The target is a DUF2249 domain-containing protein from Campylobacterota, possibly a single domain of it.

Target sequence: MNILRKKDSEKIPKIPKERIDLPGATLPFFKYEEEGLTCFEFNSTKSDPPIPMVNAMRGLELIKRPEDRLVMQNMQEPMGLYPKIAETFEWEVTVLENSDMQIVFKLK

Starting antibody Fv, numbered sequentially along each chain: VH: EVQLVESGGGLVQPGGSLRLSCAASGFTISDYAIHWVRQAPGKGLEWVGALDTDGNTLYNSNLKSRFTISRDTSKNTVYLQMNSLRAEDTAVYYCARKSRYRGDNGLLYWGQGTLVTVSS VL: DIQMTQSPSSLSASVGDRVTITCRASESVGNLLSWYQQKPGKAPKLLIYNANKLASGVPSRFSGSGSGTDFTLTISSLQPEDFATYYCKQNNMAPITFGQGTKVEIK

The effects described here, structures and outcomes alike, are computed by a structure prediction model, and binding measured in the laboratory could differ.

In round 1, light-chain G30K is expected to hurt badly. The CDR-L1 glycine only grazes target G80, which lies in a helix, and with lysine in its place the model cannot settle on a binding pose. Glycine has no side chain and allows unusual backbone angles, so a long, charged replacement may crowd the helix or strain the loop. The starting design remains the running best.

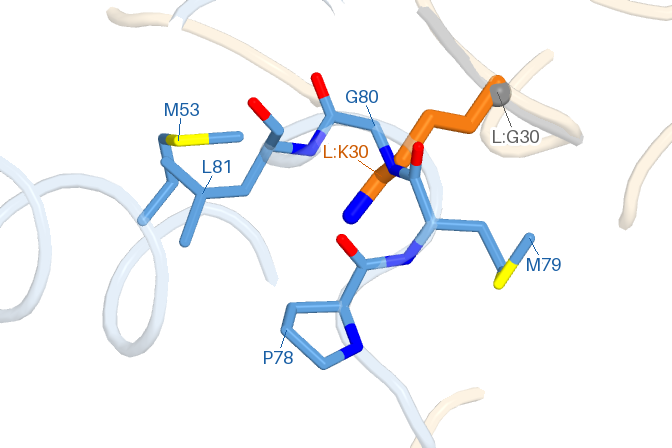
Light-chain G30K laid onto the earlier design's pose near target M53, M79 and G80, with the old side chain in gray, the new one in orange and target residues in blue. These views use one predicted model apiece and draw its polar contacts as dashes; the text counts only contacts that most of the models share.

Round 2 tests light-chain E27V, which comes out behind in the prediction. This CDR-L1 glutamate forms a salt bridge with target K84, whereas the valine variant yields no reliable pose. Valine is shorter and uncharged, so the likely cost is the loss of a negative partner for the lysine. E27 is kept.

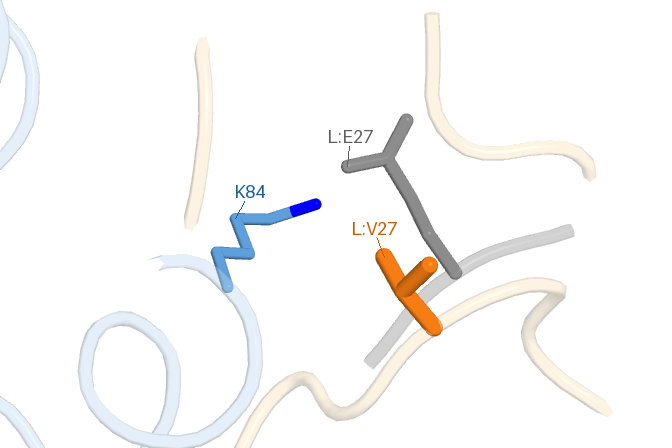
Light-chain E27V beside target K84.

With heavy-chain R102L, in round 3, the antibody is less likely to bind, by the model. The arginine, in CDR-H3, rests against target M75. Leucine would ordinarily suit a methionine neighbour, yet the placement of the mutant on the target is uncertain. This suggests that arginine supplies more than a nonpolar surface, perhaps through its reach or its charge, and it stays in the design.

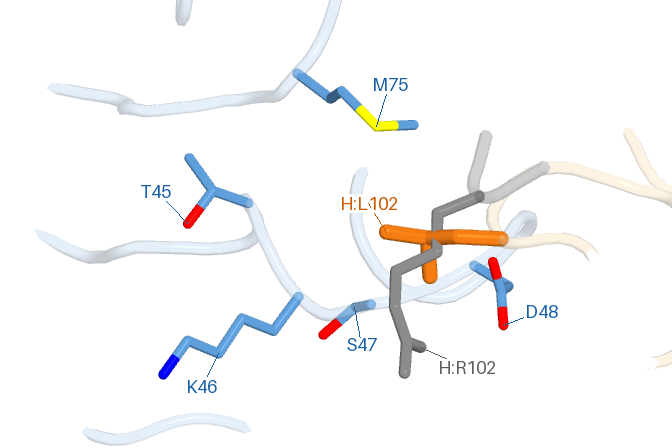
Heavy-chain R102L with target T45, K46, D48 and M75.

Light-chain M93Y, the mutation in round 4, is predicted to be harmful. The CDR-L3 methionine lies against target K84, whose side chain offers a hydrocarbon stretch below its charged tip. No dependable pose emerges with tyrosine. A flexible, unbranched side chain may fit here more easily than a rigid ring, and the starting design is retained.

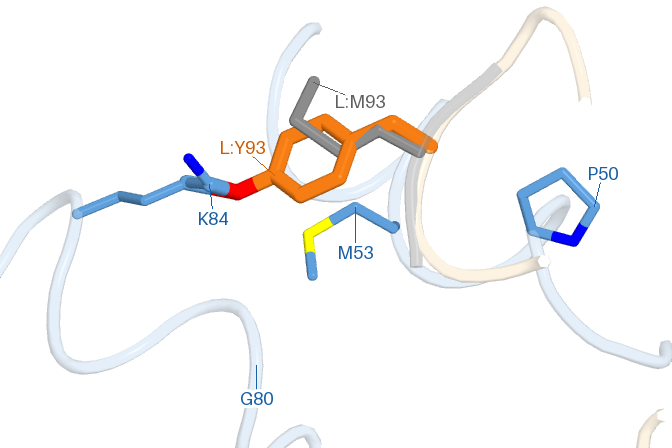
Light-chain M93Y among target P50, M53, G80 and K84.

In round 5, the light-chain N92R variant is expected to be a much weaker binder. The asparagine, also in CDR-L3, sits against target G80 and hydrogen bonds to its backbone. With arginine, the model finds no convincing way to dock the antibody. The larger side chain may not fit so close to the helix, and it would also bring a positive charge near target K84. The mutation is dropped.

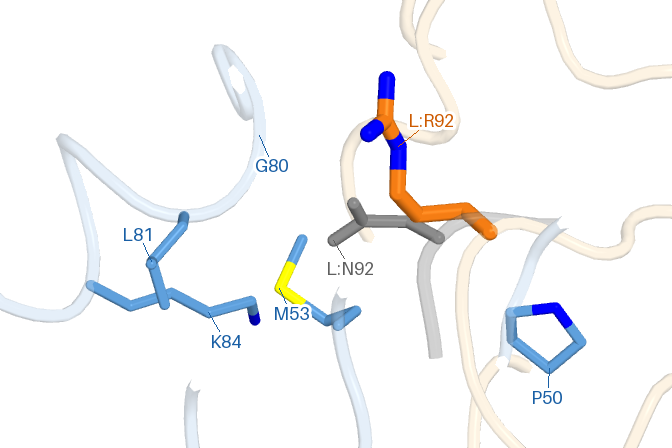
Light-chain N92R near target M53, G80 and K84.

Round 6 makes light-chain N92D, which is expected to help. Aspartate gives up the asparagine's contacts with target G80 and forms a salt bridge with target K84, while light-chain E27 gains a close contact with the same lysine. Aspartate is about the size of asparagine, so it adds a complementary charge without adding bulk. Together with the arginine result, this points to a preference for a small, acidic residue. The N92D design becomes the running best.

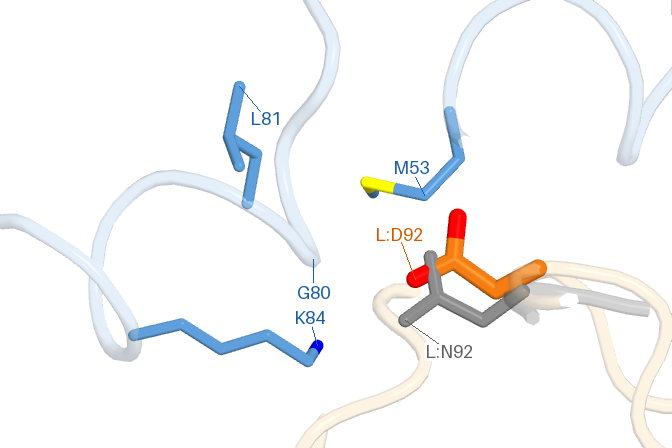
Light-chain N92D with target M53, G80, L81 and K84.

Round 7 returns to light-chain M93Y, now alongside N92D, and the variant comes out behind the running best in the prediction. Where methionine leans on target K84, tyrosine also reaches target M53 and M57 and hydrogen bonds to the backbone of G80. Light-chain A94 gains a contact with target P50 as well. However, light-chain E27 no longer rests against K84, and the backbone hydrogen bond from light-chain S28 to that lysine disappears. The ring seems to make its new contacts at the expense of CDR-L1's hold on K84, so a more extensive set of contacts need not mean a better design. M93 stays.

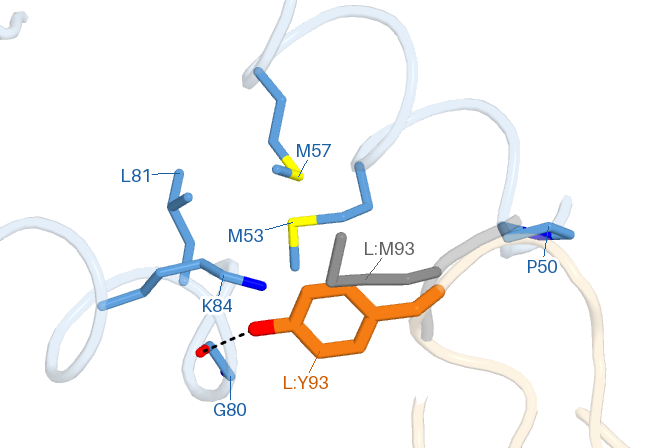
Light-chain M93Y with target P50, M53, M57, G80 and K84.

Heavy-chain N56D, in round 8, is expected to hurt. In the running best, this CDR-H2 asparagine only brushes target T26 and L27, and the aspartate just brushes T26. So small a change in contacts says little about the result. One possibility is that a charge beside these uncharged residues is partly shielded from water with no partner to compensate. The mutation is not carried forward.

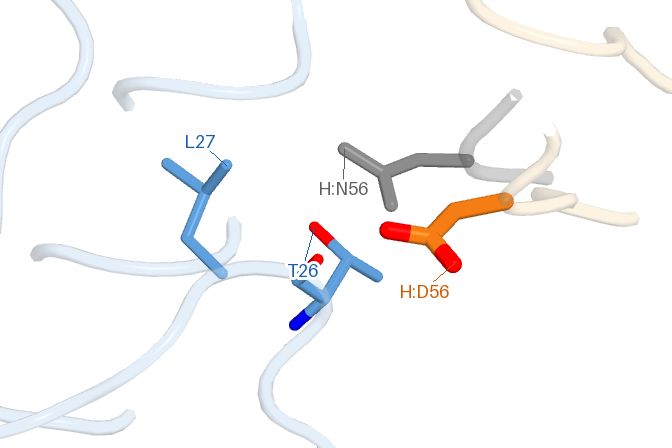
Heavy-chain N56D next to target T26 and L27.

In round 9, light-chain M93I gives what is expected to be a weaker binder. Isoleucine lies against target K84 just as methionine does, so the contacts do not explain the difference. Both the branched isoleucine and the aromatic tyrosine are less pliable than methionine, which may be better able to mould itself along the lysine. The running best is unchanged.

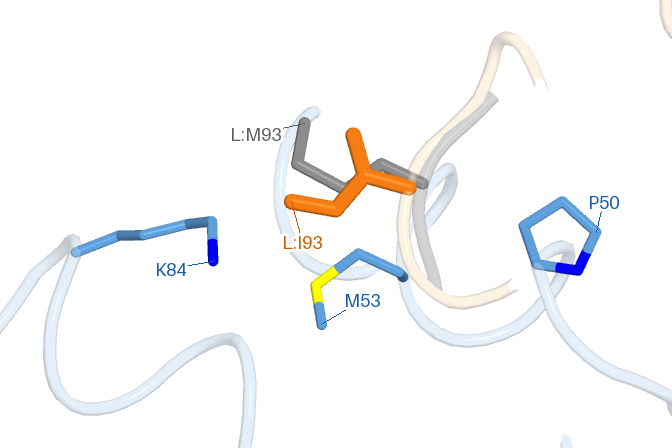
Light-chain M93I with target P50, M53 and K84.

Round 10 introduces light-chain N91S, and the design comes out ahead in the prediction. The CDR-L3 asparagine hydrogen bonds to the backbone of target P49, while the smaller serine only skims P49 and P50. Light-chain A94 now settles against P50. On the heavy chain, K98 loses its salt bridge with target D48, and G103 loses a backbone hydrogen bond to the same residue. These losses make the improvement hard to read from contacts alone, although a shorter side chain may let CDR-L3 sit more comfortably around the target's prolines. N91S joins N92D in the running best.

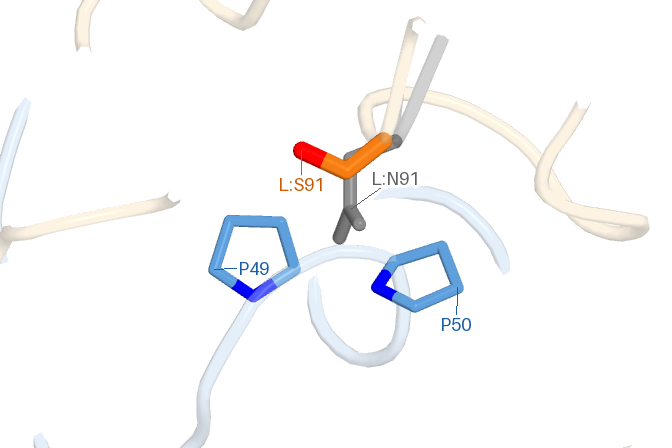
Light-chain N91S beside target P49 and P50.

Heavy-chain K98N, tested in round 11, is predicted to be harmful. The CDR-H3 lysine still lies against target D48, even without its earlier salt bridge, and asparagine replaces that contact with a hydrogen bond. The new bond apparently does not make up for the loss of a long, positively charged side chain near the aspartate, since opposite charges attract even when they are not closely paired. K98 is retained.

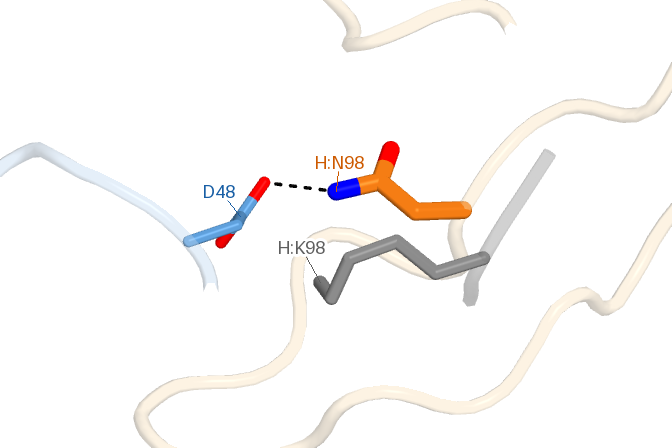
Heavy-chain K98N facing target D48.

In round 12, heavy-chain R102Y falls far behind in the prediction. In the current running best, the arginine hydrogen bonds to the backbone of target T45, rests against M75 and forms a salt bridge with D100, on a strand of the target. Tyrosine keeps the M75 contact and adds one with target K46, but loses the interactions with T45 and D100. Heavy-chain K98 regains its salt bridge with target D48, which is not enough to compensate. As with leucine, a side chain suited to nonpolar contact seems a poor substitute for arginine's charged, hydrogen-bonding tip. The mutation is discarded.

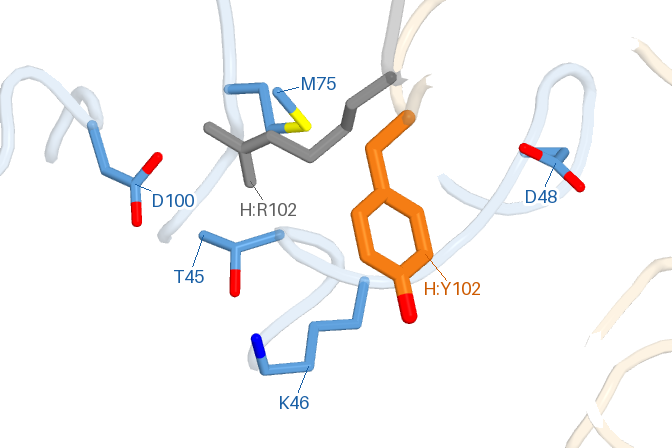
Heavy-chain R102Y with target T45, K46, M75 and D100.

Round 13 tests light-chain D92W, which leaves the antibody much less likely to bind, by the model. In the running best, the aspartate now makes only glancing contact with target P50, M53, G80 and K84. Tryptophan might seem able to fill that space, but the variant has no well-defined pose. Both large residues tried here, arginine and tryptophan, fare poorly, which suggests that there is little usable room. Tryptophan also removes the negative charge near K84. D92 is kept.

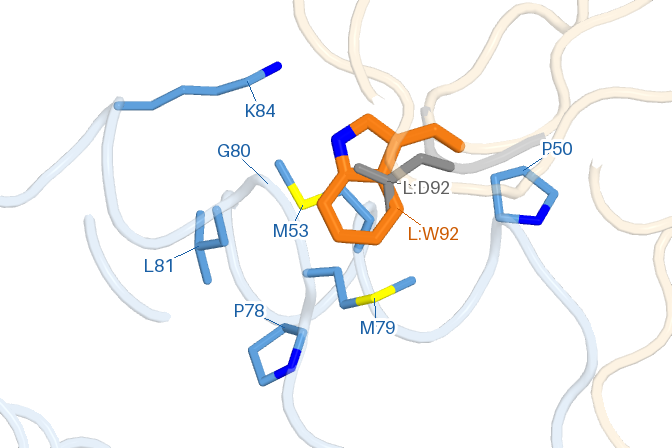
Light-chain D92W among target P50, M53, G80 and K84.

Heavy-chain R102N, in round 14, is expected to hurt severely. Asparagine preserves the contact with target M75, but neither the hydrogen bond to the T45 backbone nor the salt bridge with D100. The salt bridge between heavy-chain K98 and target D48 again returns without rescuing the design. Polarity alone appears insufficient, probably because asparagine lacks both the length and the charge of arginine. R102 remains.

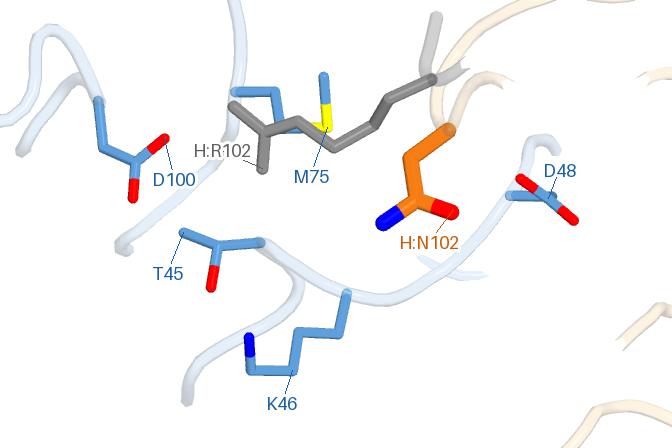
Heavy-chain R102N with target T45, M75 and D100.

In round 15, the heavy-chain R102E variant is expected to be a far weaker binder. Glutamate also touches target M75 while losing the arginine's links to T45 and D100, and its negative charge may be repelled by D100. Salt bridges re-form elsewhere, between heavy-chain K98 and target D48 and between light-chain D92 and target K84, yet they do not offset the change. Across the replacements tried at this position, the common loss is a long, positively charged side chain. The running best keeps its arginine.

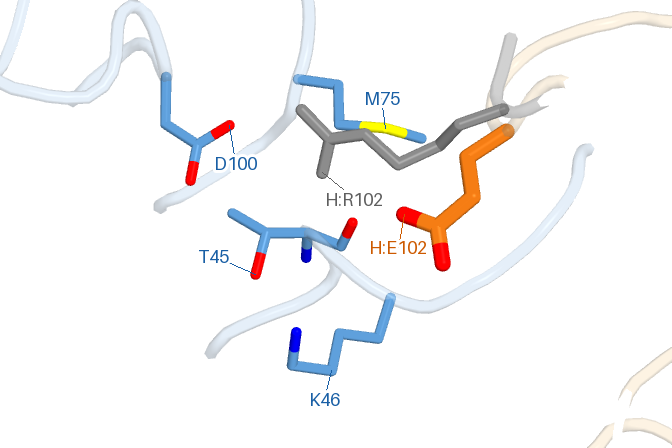
Heavy-chain R102E with target T45, K46, M75 and D100.

Round 16 makes heavy-chain N56L, which is predicted to be helpful. In the running best, the asparagine hydrogen bonds to the backbone of target T26, and leucine instead nestles against that threonine. Heavy-chain D52 gains a contact with target I51, while heavy-chain L58 loses its contact with target V54. Since aspartate comes out behind here and leucine ahead, this site appears to favor nonpolar contact, for which threonine's methyl group is a plausible partner. N56L is carried forward.

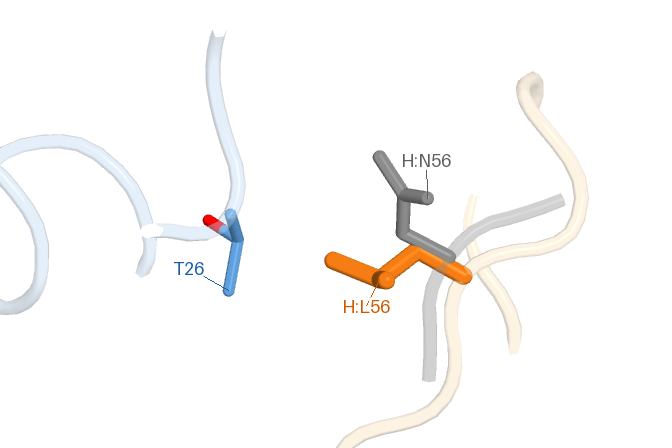
Heavy-chain N56L beside target T26.

The best design overall combines light-chain N91S/N92D with heavy-chain N56L. It comes out far ahead of the starting antibody in the prediction, and its interface is modelled with confidence.

Final sequence: VH: EVQLVESGGGLVQPGGSLRLSCAASGFTISDYAIHWVRQAPGKGLEWVGALDTDGLTLYNSNLKSRFTISRDTSKNTVYLQMNSLRAEDTAVYYCARKSRYRGDNGLLYWGQGTLVTVSS VL: DIQMTQSPSSLSASVGDRVTITCRASESVGNLLSWYQQKPGKAPKLLIYNANKLASGVPSRFSGSGSGTDFTLTISSLQPEDFATYYCKQSDMAPITFGQGTKVEIK

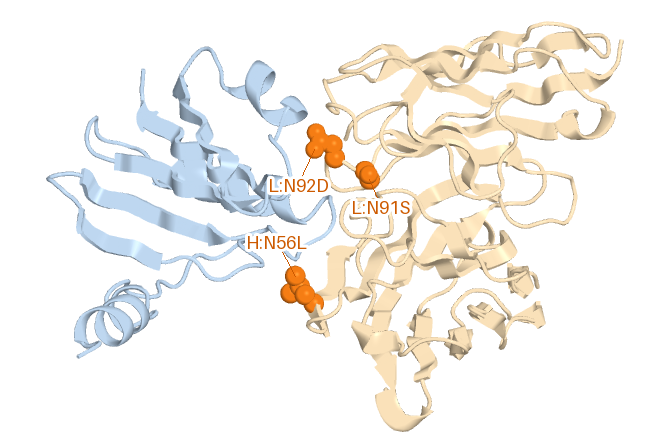
The whole final complex, with the target in pale blue, the antibody in pale orange and the side chains that differ from the start as orange spheres.

Against this target, the predictions favor an interface anchored at both the K84 helix and the patch formed by T45, M75 and D100. Heavy-chain R102 spans that patch and is best left as arginine, since nonpolar, aromatic, neutral polar and acidic replacements all fall behind. Target K84 is held by light-chain E27, the backbone of S28 and the flexible M93, where a ring or a branched side chain is disfavored. Nearby, the model prefers a small acidic residue at light-chain position 92 and glycine at position 30. Bulky or positively charged additions beside target G80 are the ones to avoid.

Target P49 and P50 present a nonpolar surface, met by light-chain L32, A94 and I96 and by heavy-chain L58 and N105, and a small serine is favored beside them at light-chain position 91. Heavy-chain K98 is preferred to asparagine next to target D48. At target T26, the predictions favor leucine at heavy-chain position 56 and disfavor a negative charge, with heavy-chain D52 resting against target I51. Extra hydrogen bonds or salt bridges are not expected to help when they come at the cost of the hold on K84 or of the interactions made by heavy-chain R102.